A tryptophan on one of the target's helices lay in the middle of the binding site, with small alanine and glycine residues further along the same helix and a group of strands nearby. The target was the epsilon subunit of DNA polymerase III from Rothia, possibly just one domain of it, and the binder was an 83-residue miniprotein. All structures and binding outcomes here were computed, and none came from a measurement.

Target sequence: MSWIDAPRATFDLETTGVDVTTARIVTASLLLLNPDGSVQRAGEWLANPGIEIPEGAASVHGITTEYARSHGQPAQQVIWEVAGAIGSLFLDGIPVIAFNAAYDFSVLHHEMLRYNIAHGELPAGHILDPYVIHKHVIPRKRGNRKLETLTAEHGVVLENAHTSKADALAAERLLVKLAERFPEIATDAAALHTHQVQWSLDQARDFQDWLRTKPGKENEVIDGRWPIRR

Starting binder: VRSISWFEDEDEFMALLRFFRRFLSKAKKRGDDEITDESIDSLLYFLRTLAAKAAASGFDRVEAIVLKLIRELLRLRERRRRR

Predicted complex (target, then binder):
């Protein structure tokens, strides 16, 4: 059965920074979707990360240190709830969509380690990453592959843009548009997950090789591990 | 509210407990080096929070299951301390 004809979830995080080993979750959104793409269940979390949210991160997602301290739930509780929700989906064979999933799932992995949750490990499950998939089906693209850019290019229209929930939904809508254009990705979720592992490695190697042709970047290293960088 | 949170629907709340029951089942096995006292205490912290949420929502079945899990986990921690 193709993932597009079945229930599926979509997941997005906003965090304190780009380093997956030190970043703390600020918001999480997890939506369970019916086969027709309508929202069956929505989870939204605001965490108090217990550290300062740098201005650069706050400018992107709009959550200040003061706001998270005053309104966020304890980080340990949020991480357990998110891990439990995703873990339950994986145990049910429901795939989780996340744009640039290696970032989100690596952050979650390290947060789980930080709070002694299941040794950082979720049950085996399938992840579908519109970023990795897009780069596979359209390998030569001018400009960036940011979610906002790709959704605009592929005709994804969402109300309430620039929220974590909207970004999570946009990632799923983008993947549906890609599957309409490239039917070969409308396949079994387990098979597509396995392909992405190799696609991510190949993409990172190609990008690294390209960077190494540039002045000052001859020793650049791009980590292609997917969906988790332990 | 058009959609239901993961912890606001009693049946879905019960489904989510499968992940936590799996962790507890592994923790009961002797010689499982992946299960530490810190991970047991982390799960206890969460289960107490979850029991409070279930009680506040009137989810009696969820609350009963969570309280049972807390008791099982406390017994496990006591056994491990004696080793």
């Amino acid at each position: 059965m193709s993932w597009i004809d079945a229930p599926r979830a979509t997941f997005d995080l906003e965090t304190t920074g780009v380093d997956v080993t030190t970043a703390r979750i600020v918001t999480a959104s997890l939506l369970l979707l019916n086969p027709d793409g309508s929202v069956q269940r929505a989870g939204e979390w605001l965490a108090n990360p217990g550290i300062e949210i740098p201005e650069g991160a706050a400018s992107v997602h709009g959550i200040t240190t003061e706001y998270a301290r005053s309104h966020g739930q304890p980080a340990q509780q949020v991480i357990w709830e998110v891990a439990g929700a995703i873990g339950s989906l994986f145990l049910d064979g429901i795939p989780v969509i996340a744009f640039n999933a290696a970032y989100d799932f690596s952050v979650l992995h390290h947060e789980m380690l930080r709070y002694n949750i299941a040794h950082g490990e979720l049950p085996a499950g399938h992840i579908l990453d519109p970023y990795v998939i897009h780069k596979h089906v359209i390998p030569r693209k001018r400009g960036n592959r940011k979610l906002e850019t790709l959704t605009a290019e592929h005709g994804v229209v969402l109300e309430n843009a620039h929220t974590s929930k909207a970004d999570a939904l946009a990632a799923e809508r983008l993947l549906v548009k890609l599957a309409e254009r490239f039917p070969e990705i409308a396949t079994d979720a387990a098979a597509l997950h396995t392909h992405q592992v190799q696609w991510s490695l190949d993409q990172a190697r190609d990008f690294q090789d390209w960077l190494r042709t540039k002045p000052g970047k001859e020793n650049e290293v791009i980590d292609g591990r997917w969906p988790i960088r332990r | 509210v058009r959609s239901i949170s993961w912890f606001e629907d009693e049946d879905e709340f019960m489904a989510l407990l499968r992940f936590f029951r799996r962790f507890l089942s592994k923790a009961k096995k002797r010689g499982d080096d992946e299960i530490t006292d810190e991970s047991i205490d982390s799960l206890l912290y969460f289960l107490r929070t979850l029991a409070a949420k279930a009680a506040a929502s009137g989810f009696d079945r969820v609350e009963a299951i969570v309280l049972k899990l807390i008791r099982e986990l406390l017994r496990l921690r006591e056994r491990r301390r004696r080793r």

That tryptophan, target Trp80, initially met both the first and second helices of the binder, while the binder's N-terminal loop lay along the target's strands. Each round mutated the best binder so far, the parent sequence, and was judged against it.

Round 1 introduced p.Val1Phe/p.Ser3Phe/p.Asp9Ser, and the predicted effect was positive. Binder Val1 had found no stable partner, whereas Phe1 rested against target Thr27, Glu44, Trp45, Leu46 and Tyr67 and made a backbone hydrogen bond to Tyr67. Binder Ser3 had only grazed the target, but Phe3 reached target Trp45 and Gln73. Position 9 stayed out of contact. Binder Ile4 moved its backbone hydrogen bond from target Ala42 to Glu44, and binder Arg18 lost its hydrogen bond to target Ser88. The rings plausibly helped by burying more surface, although no single mutation could be credited. All three entered the parent sequence.

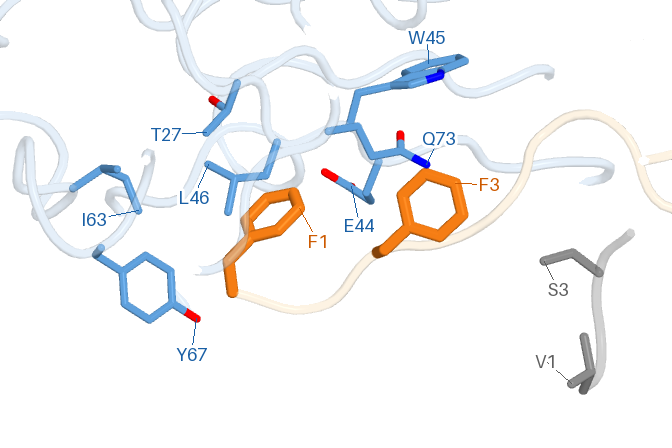
Binder p.Val1Phe/p.Ser3Phe near target Trp45, Leu46, Tyr67 and Gln73, with the old binder overlaid on the new pose, old side chains gray, new ones orange and target residues blue. In every panel, a dashed line is a polar contact in that particular model; the discussion ignores those that don't recur across predictions.

In round 2, p.Lys53Arg left predicted affinity essentially unchanged. Either basic side chain formed a salt bridge from the binder's second helix to target Glu81, so arginine apparently offered nothing extra. Lys53 stayed.

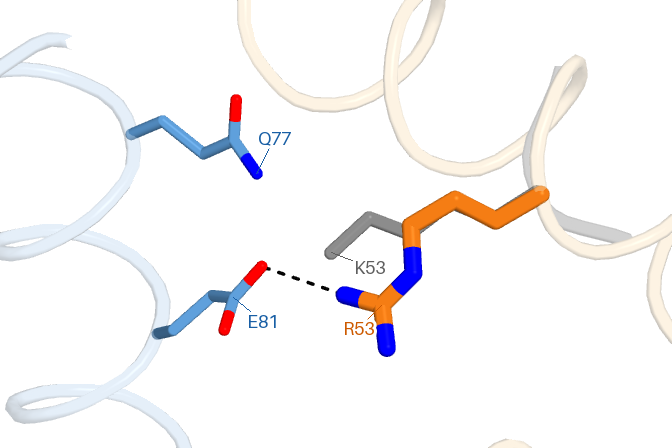
Binder p.Lys53Arg beside target Gln77 and Glu81.

Round 3 tested p.Ser42Ala, which was expected to reduce affinity. From the second helix, binder Ser42 had hydrogen-bonded to target Gln76, Trp80 and the backbone of Tyr115, and had touched Asn116. Alanine merely brushed Gln76, and binder Glu38, Tyr45 and Phe46 also lost contacts. The small hydroxyl seemed to hold this helix in place by satisfying polar groups that a methyl could not. Serine was kept.

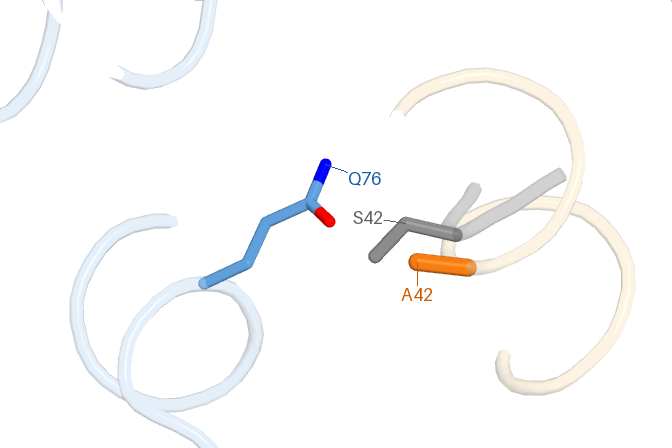
Binder p.Ser42Ala near target Gln76, with the old binder overlaid on the new pose.

For p.Phe7Arg in round 4, the predicted effect was strongly negative. Binder Phe7, in the N-terminal loop, had lain against target Glu81 and Ala85. With arginine, the binder could not be placed reliably, so there were no new contacts to interpret. The nearby acid might have seemed a natural partner for arginine, but the position probably needed a flat, nonpolar group to cover the helix surface. The mutation was dropped.

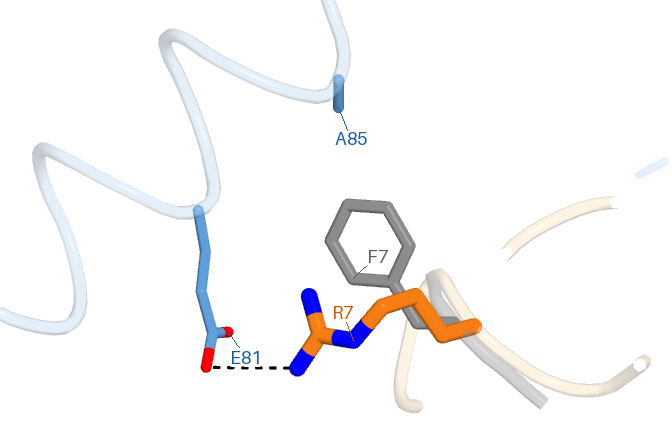
Binder p.Phe7Arg with target Glu81 and Ala85.

Round 5 made the mutation p.Phe3Gln and was expected to enhance affinity. The binder's ring had contacted target Trp45 and Gln73. Glutamine instead leaned on target Leu46 and hydrogen-bonded to the backbone of His71, while binder Phe1 gained contact with target Ile63. A polar group able to reach the target's backbone appeared to suit this spot better than a ring did. Gln3 was carried forward.

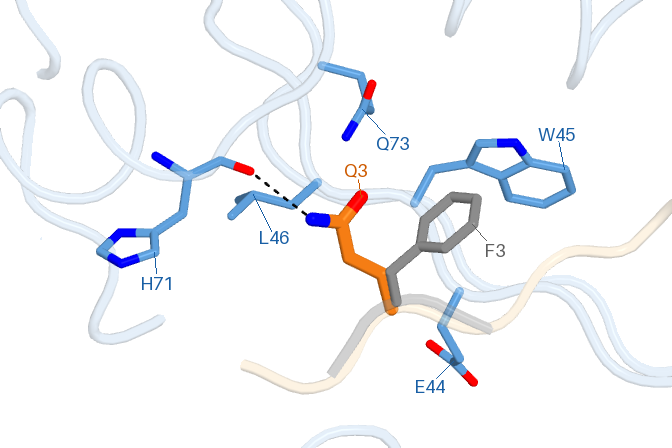
Binder p.Phe3Gln among target Trp45, Leu46, His71 and Gln73.

The predicted effect of p.Arg22Tyr, in round 6, was positive. Binder Arg22, on the first helix, had rested against target Leu91, and tyrosine settled against target Pro123. Binder Phe19 also picked up target Ala83, and binder Trp6 gained a backbone hydrogen bond to target Arg41. Aromatic rings stack well on proline, and this nonpolar patch likely preferred one to a charged side chain. Tyr22 joined the parent sequence.

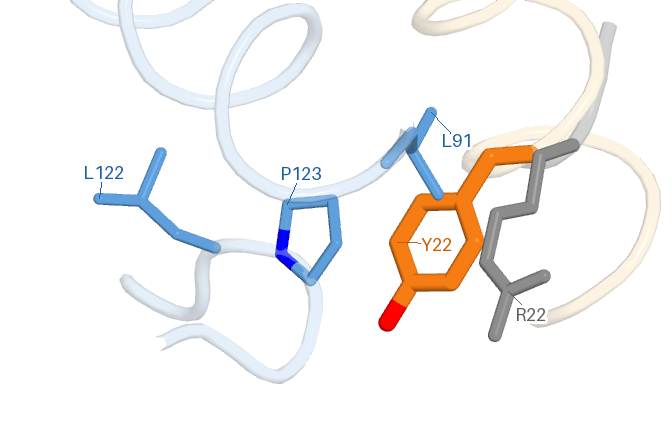
Binder p.Arg22Tyr beside target Leu91, Leu122 and Pro123.

In round 7, p.Trp6Arg was expected to reduce affinity sharply. Binder Trp6 had filled a largely hydrophobic pocket between the target's strands and helix, lined by Leu30, Leu31, Leu32, Arg41, Ala42, Gly43, Trp45, Ala85 and Leu89. Arginine held no lasting contact there. The binder shifted, and its Phe1 came away from target Glu44, Trp45 and Leu46, suggesting that the tryptophan anchored the loop. It was retained.

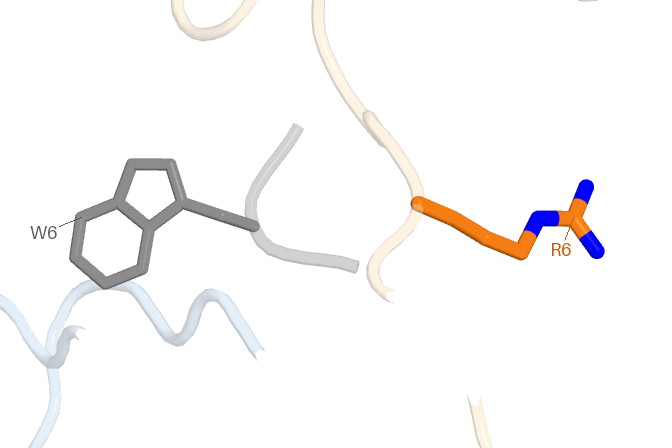
Binder p.Trp6Arg, with the old binder overlaid on the new pose and no target residue near enough to draw.

Round 8 put the opposite charge there with p.Trp6Glu, and the predicted effect was strongly negative. Glutamate also failed to engage the pocket. Binder Phe1 lost target Trp45 and its hydrogen bond to Tyr67, and binder Gln3 lost target Leu46. Since both charges fared badly, the likely cause was the loss of a large ring suited to burial. Trp6 again stayed.

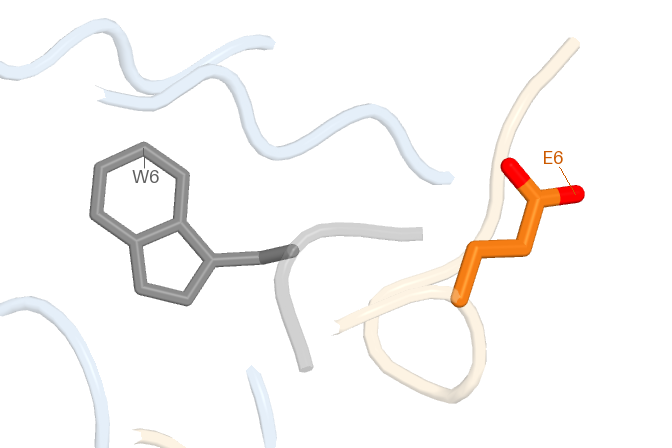
Binder p.Trp6Glu, with the old binder overlaid on the new pose and no target residue within drawing range.

With p.Leu43Val, round 9 was expected to reduce affinity. Both side chains touched target Trp80 from the binder's second helix, so the contacts alone did not explain the result. Valine's shorter reach, or the poorer fit of a beta-branched residue in a helix, may have mattered. Leucine remained.

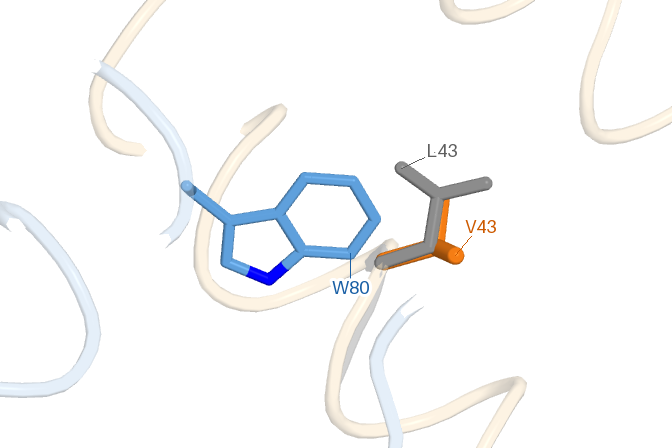
Binder p.Leu43Val next to target Trp80.

Round 10 tried p.Glu38Trp, for a negative predicted effect. Binder Glu38, also on the second helix, had touched Asn116 in a target loop, and tryptophan did the same without finding another partner. Its bulk may have been awkward at this polar edge, though the contacts showed no clear cause. It was not adopted.

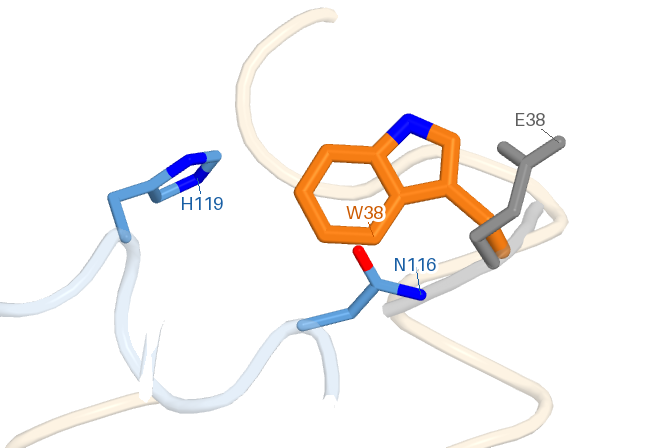
Binder p.Glu38Trp near target Asn116 and His119.

No real change in affinity was predicted for p.Leu43His in round 11. Histidine preserved the contact with target Trp80, although binder Glu38 slipped away from target Asn116. Like leucine, and unlike valine, histidine branches further from the backbone, which suggested that shape mattered more here than strict hydrophobicity. The parent sequence kept Leu43.

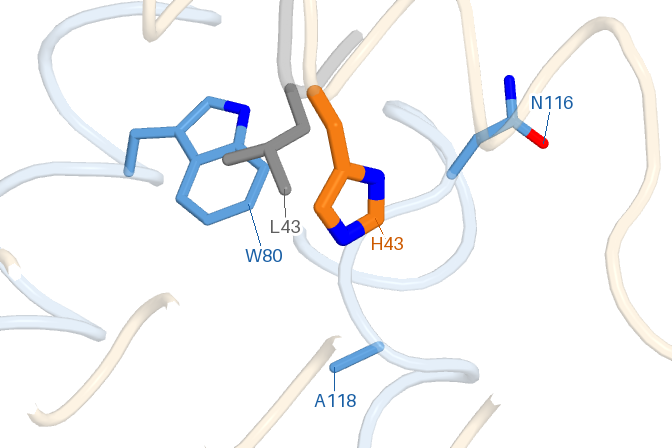
Binder p.Leu43His with target Trp80, Asn116 and Ala118.

In round 12, p.Glu38Leu had a neutral predicted effect. Leucine contacted target Asn116 just as glutamate had. The binder's charge at this position therefore looked dispensable, and tryptophan's earlier penalty more likely reflected size than nonpolar character. Glu38 was left in place.

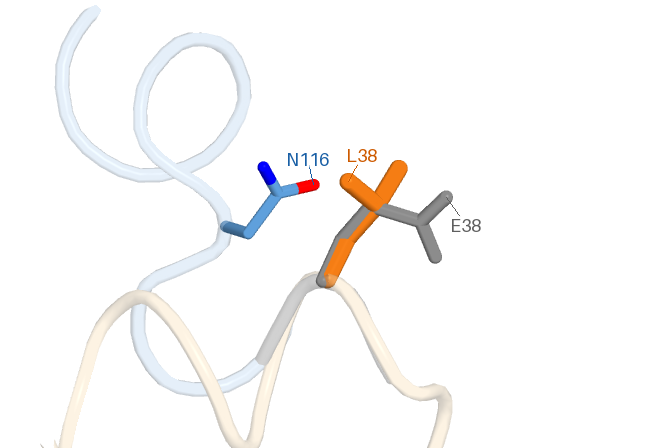
Binder p.Glu38Leu beside target Asn116.

Round 13, p.Ile4Thr, was expected to leave affinity about where it was. Binder Ile4 had touched target Ala42 and Glu44 and paired with Glu44 backbone to backbone. Threonine preserved that pairing and added a side-chain hydrogen bond to Glu44, but gave up Ala42. The gain and loss may have cancelled, and isoleucine stayed.

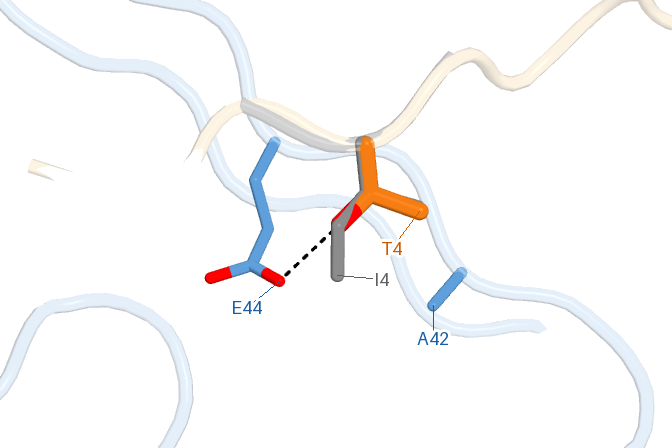
Binder p.Ile4Thr along target Ala42 and Glu44.

Round 14 combined p.Phe1Ser/p.Phe7Trp/p.Glu34Met and was expected to reduce affinity greatly. Serine lost the whole patch that binder Phe1 had covered, including target Trp45, Leu46, Ile63 and Tyr67. Binder Trp7 kept target Glu81 and Ala85 and added Gly84. In the loop between the binder's first two helices, Met34 lay against target His119 and made a backbone hydrogen bond to it, where glutamate had only skimmed it. Removing the terminal ring was the most plausible cause, but the mutations were not tested separately. None was kept.

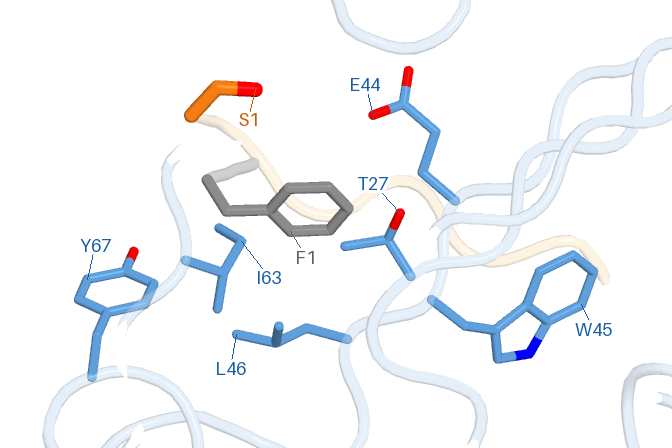
Binder p.Phe1Ser with target Thr27, Glu44, Trp45, Leu46, Ile63 and Tyr67.

The pair in round 15, p.Phe23Met/p.Thr49Val, was expected to enhance affinity. On the binder's first helix, Phe23 had contacted target Ile117 and Ala118, while methionine kept Ala118 and reached Trp80. On the second helix, Thr49 had lacked a consistent partner, but valine met target Gln77. Binder Trp6 lost its backbone hydrogen bond to target Arg41. A flexible, sulfur-containing chain may have fitted well against the indole, and a methyl in place of a hydroxyl may have improved packing, though their shares were unresolved. Both passed into the parent sequence.

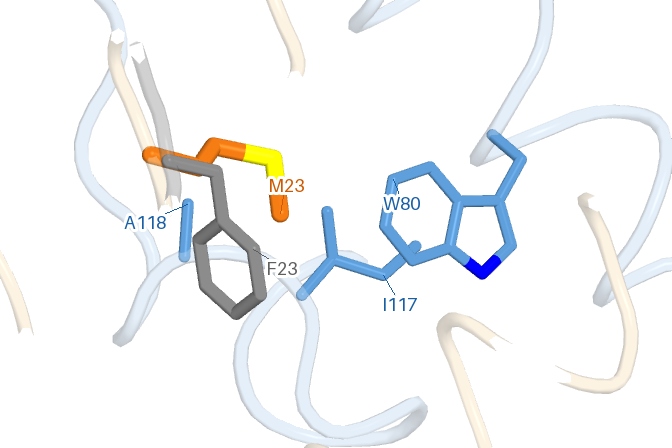
Binder p.Phe23Met among target Trp80, Ile117 and Ala118.

For round 16, p.Ile4Arg/p.Tyr45Phe, the predicted effect was neutral. Binder Arg4 kept isoleucine's contacts and its backbone pairing with target Glu44, but brought a positive charge close to target Lys165. Binder Phe45 lay against target Gln76 and Gln77 as tyrosine had. Unless opposing effects cancelled, position 4 seemed to work mainly through its backbone and position 45 through its ring. Neither mutation was retained.

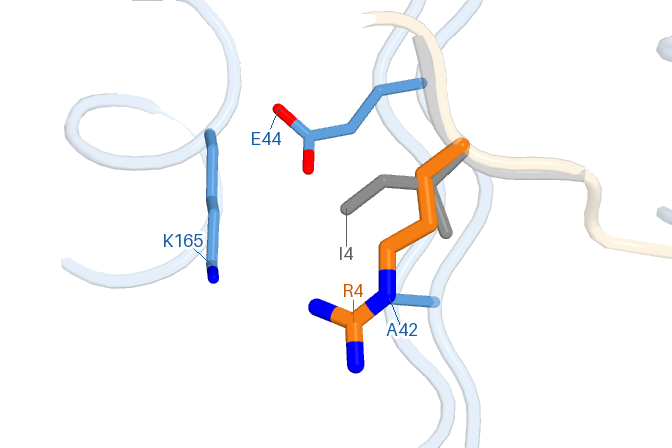
Binder p.Ile4Arg near target Ala42, Glu44 and Lys165.

Round 17 brought p.Arg2Lys/p.Ser39Phe/p.Lys53Met, with little change expected in affinity. Binder position 2 only grazed target Glu44 with either residue. On the second helix, Ser39 had just reached target Asn116, whereas phenylalanine lay against target His119. Binder Met53 gave up the salt bridge to target Glu81. Either the new ring contact offset that loss or both mattered little. The parent sequence was unchanged.

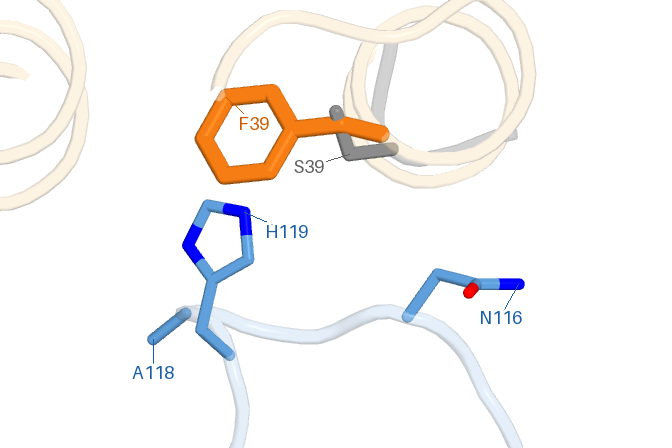
Binder p.Ser39Phe near target Asn116, Ala118 and His119.

In round 18, p.Ala15Gly/p.Ser39Phe was predicted to be neutral. Binder Phe39 again met target His119. On the first helix, binder Ala15 had made a backbone hydrogen bond to target Ser88, which faded to a marginal contact with glycine, a residue that tends to loosen helices. The ring at position 39 had now brought no net gain in two combinations, each of which also removed an interaction. Neither mutation was kept.

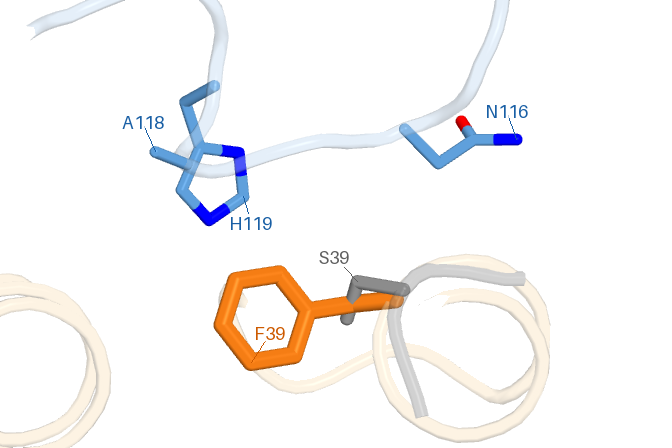
Binder p.Ser39Phe, here from its pairing with p.Ala15Gly, beside target Asn116, Ala118 and His119.

The best design overall came from round 15 and carried p.Val1Phe/p.Ser3Gln/p.Asp9Ser/p.Arg22Tyr/p.Phe23Met/p.Thr49Val. It was expected to bind far more strongly than the starting binder, and its interface was modelled with confidence.

Final binder: FRQISWFESEDEFMALLRFFRYMLSKAKKRGDDEITDESIDSLLYFLRVLAAKAAASGFDRVEAIVLKLIRELLRLRERRRRR

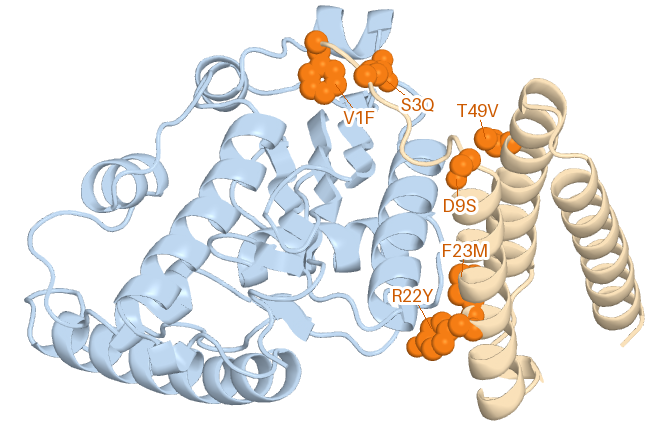
The whole final complex, with the target pale blue, the binder pale orange and side chains that differ from the start shown as orange spheres.

The predictions favored a binder with an aromatic N-terminal loop: Trp6 in the pocket by target Leu30, Leu32, Trp45 and Leu89, Phe7 over target Glu81 and Ala85, and probably Phe1 against target Leu46 and Tyr67. Between those rings, they preferred binder Gln3 reaching the backbone of target His71, while position 4 tolerated varied side chains as it paired with the backbone of target Glu44.

On the binder's helices, they favored Tyr22 against target Leu91 and Pro123, the Ser42 hydroxyl among target Gln76, Trp80 and Tyr115, and leucine or histidine at position 43 against Trp80. Binder Met23 and Val49 were supported as a pair. Binder Phe19, Phe20 and Phe46 covered the target helix around Trp80 and Gly84 in the final model but were never varied. The changes to avoid, by these predictions, were a charge at binder position 6, arginine at 7, alanine at 42, valine at 43, tryptophan at 38 and, less certainly, loss of the ring at position 1.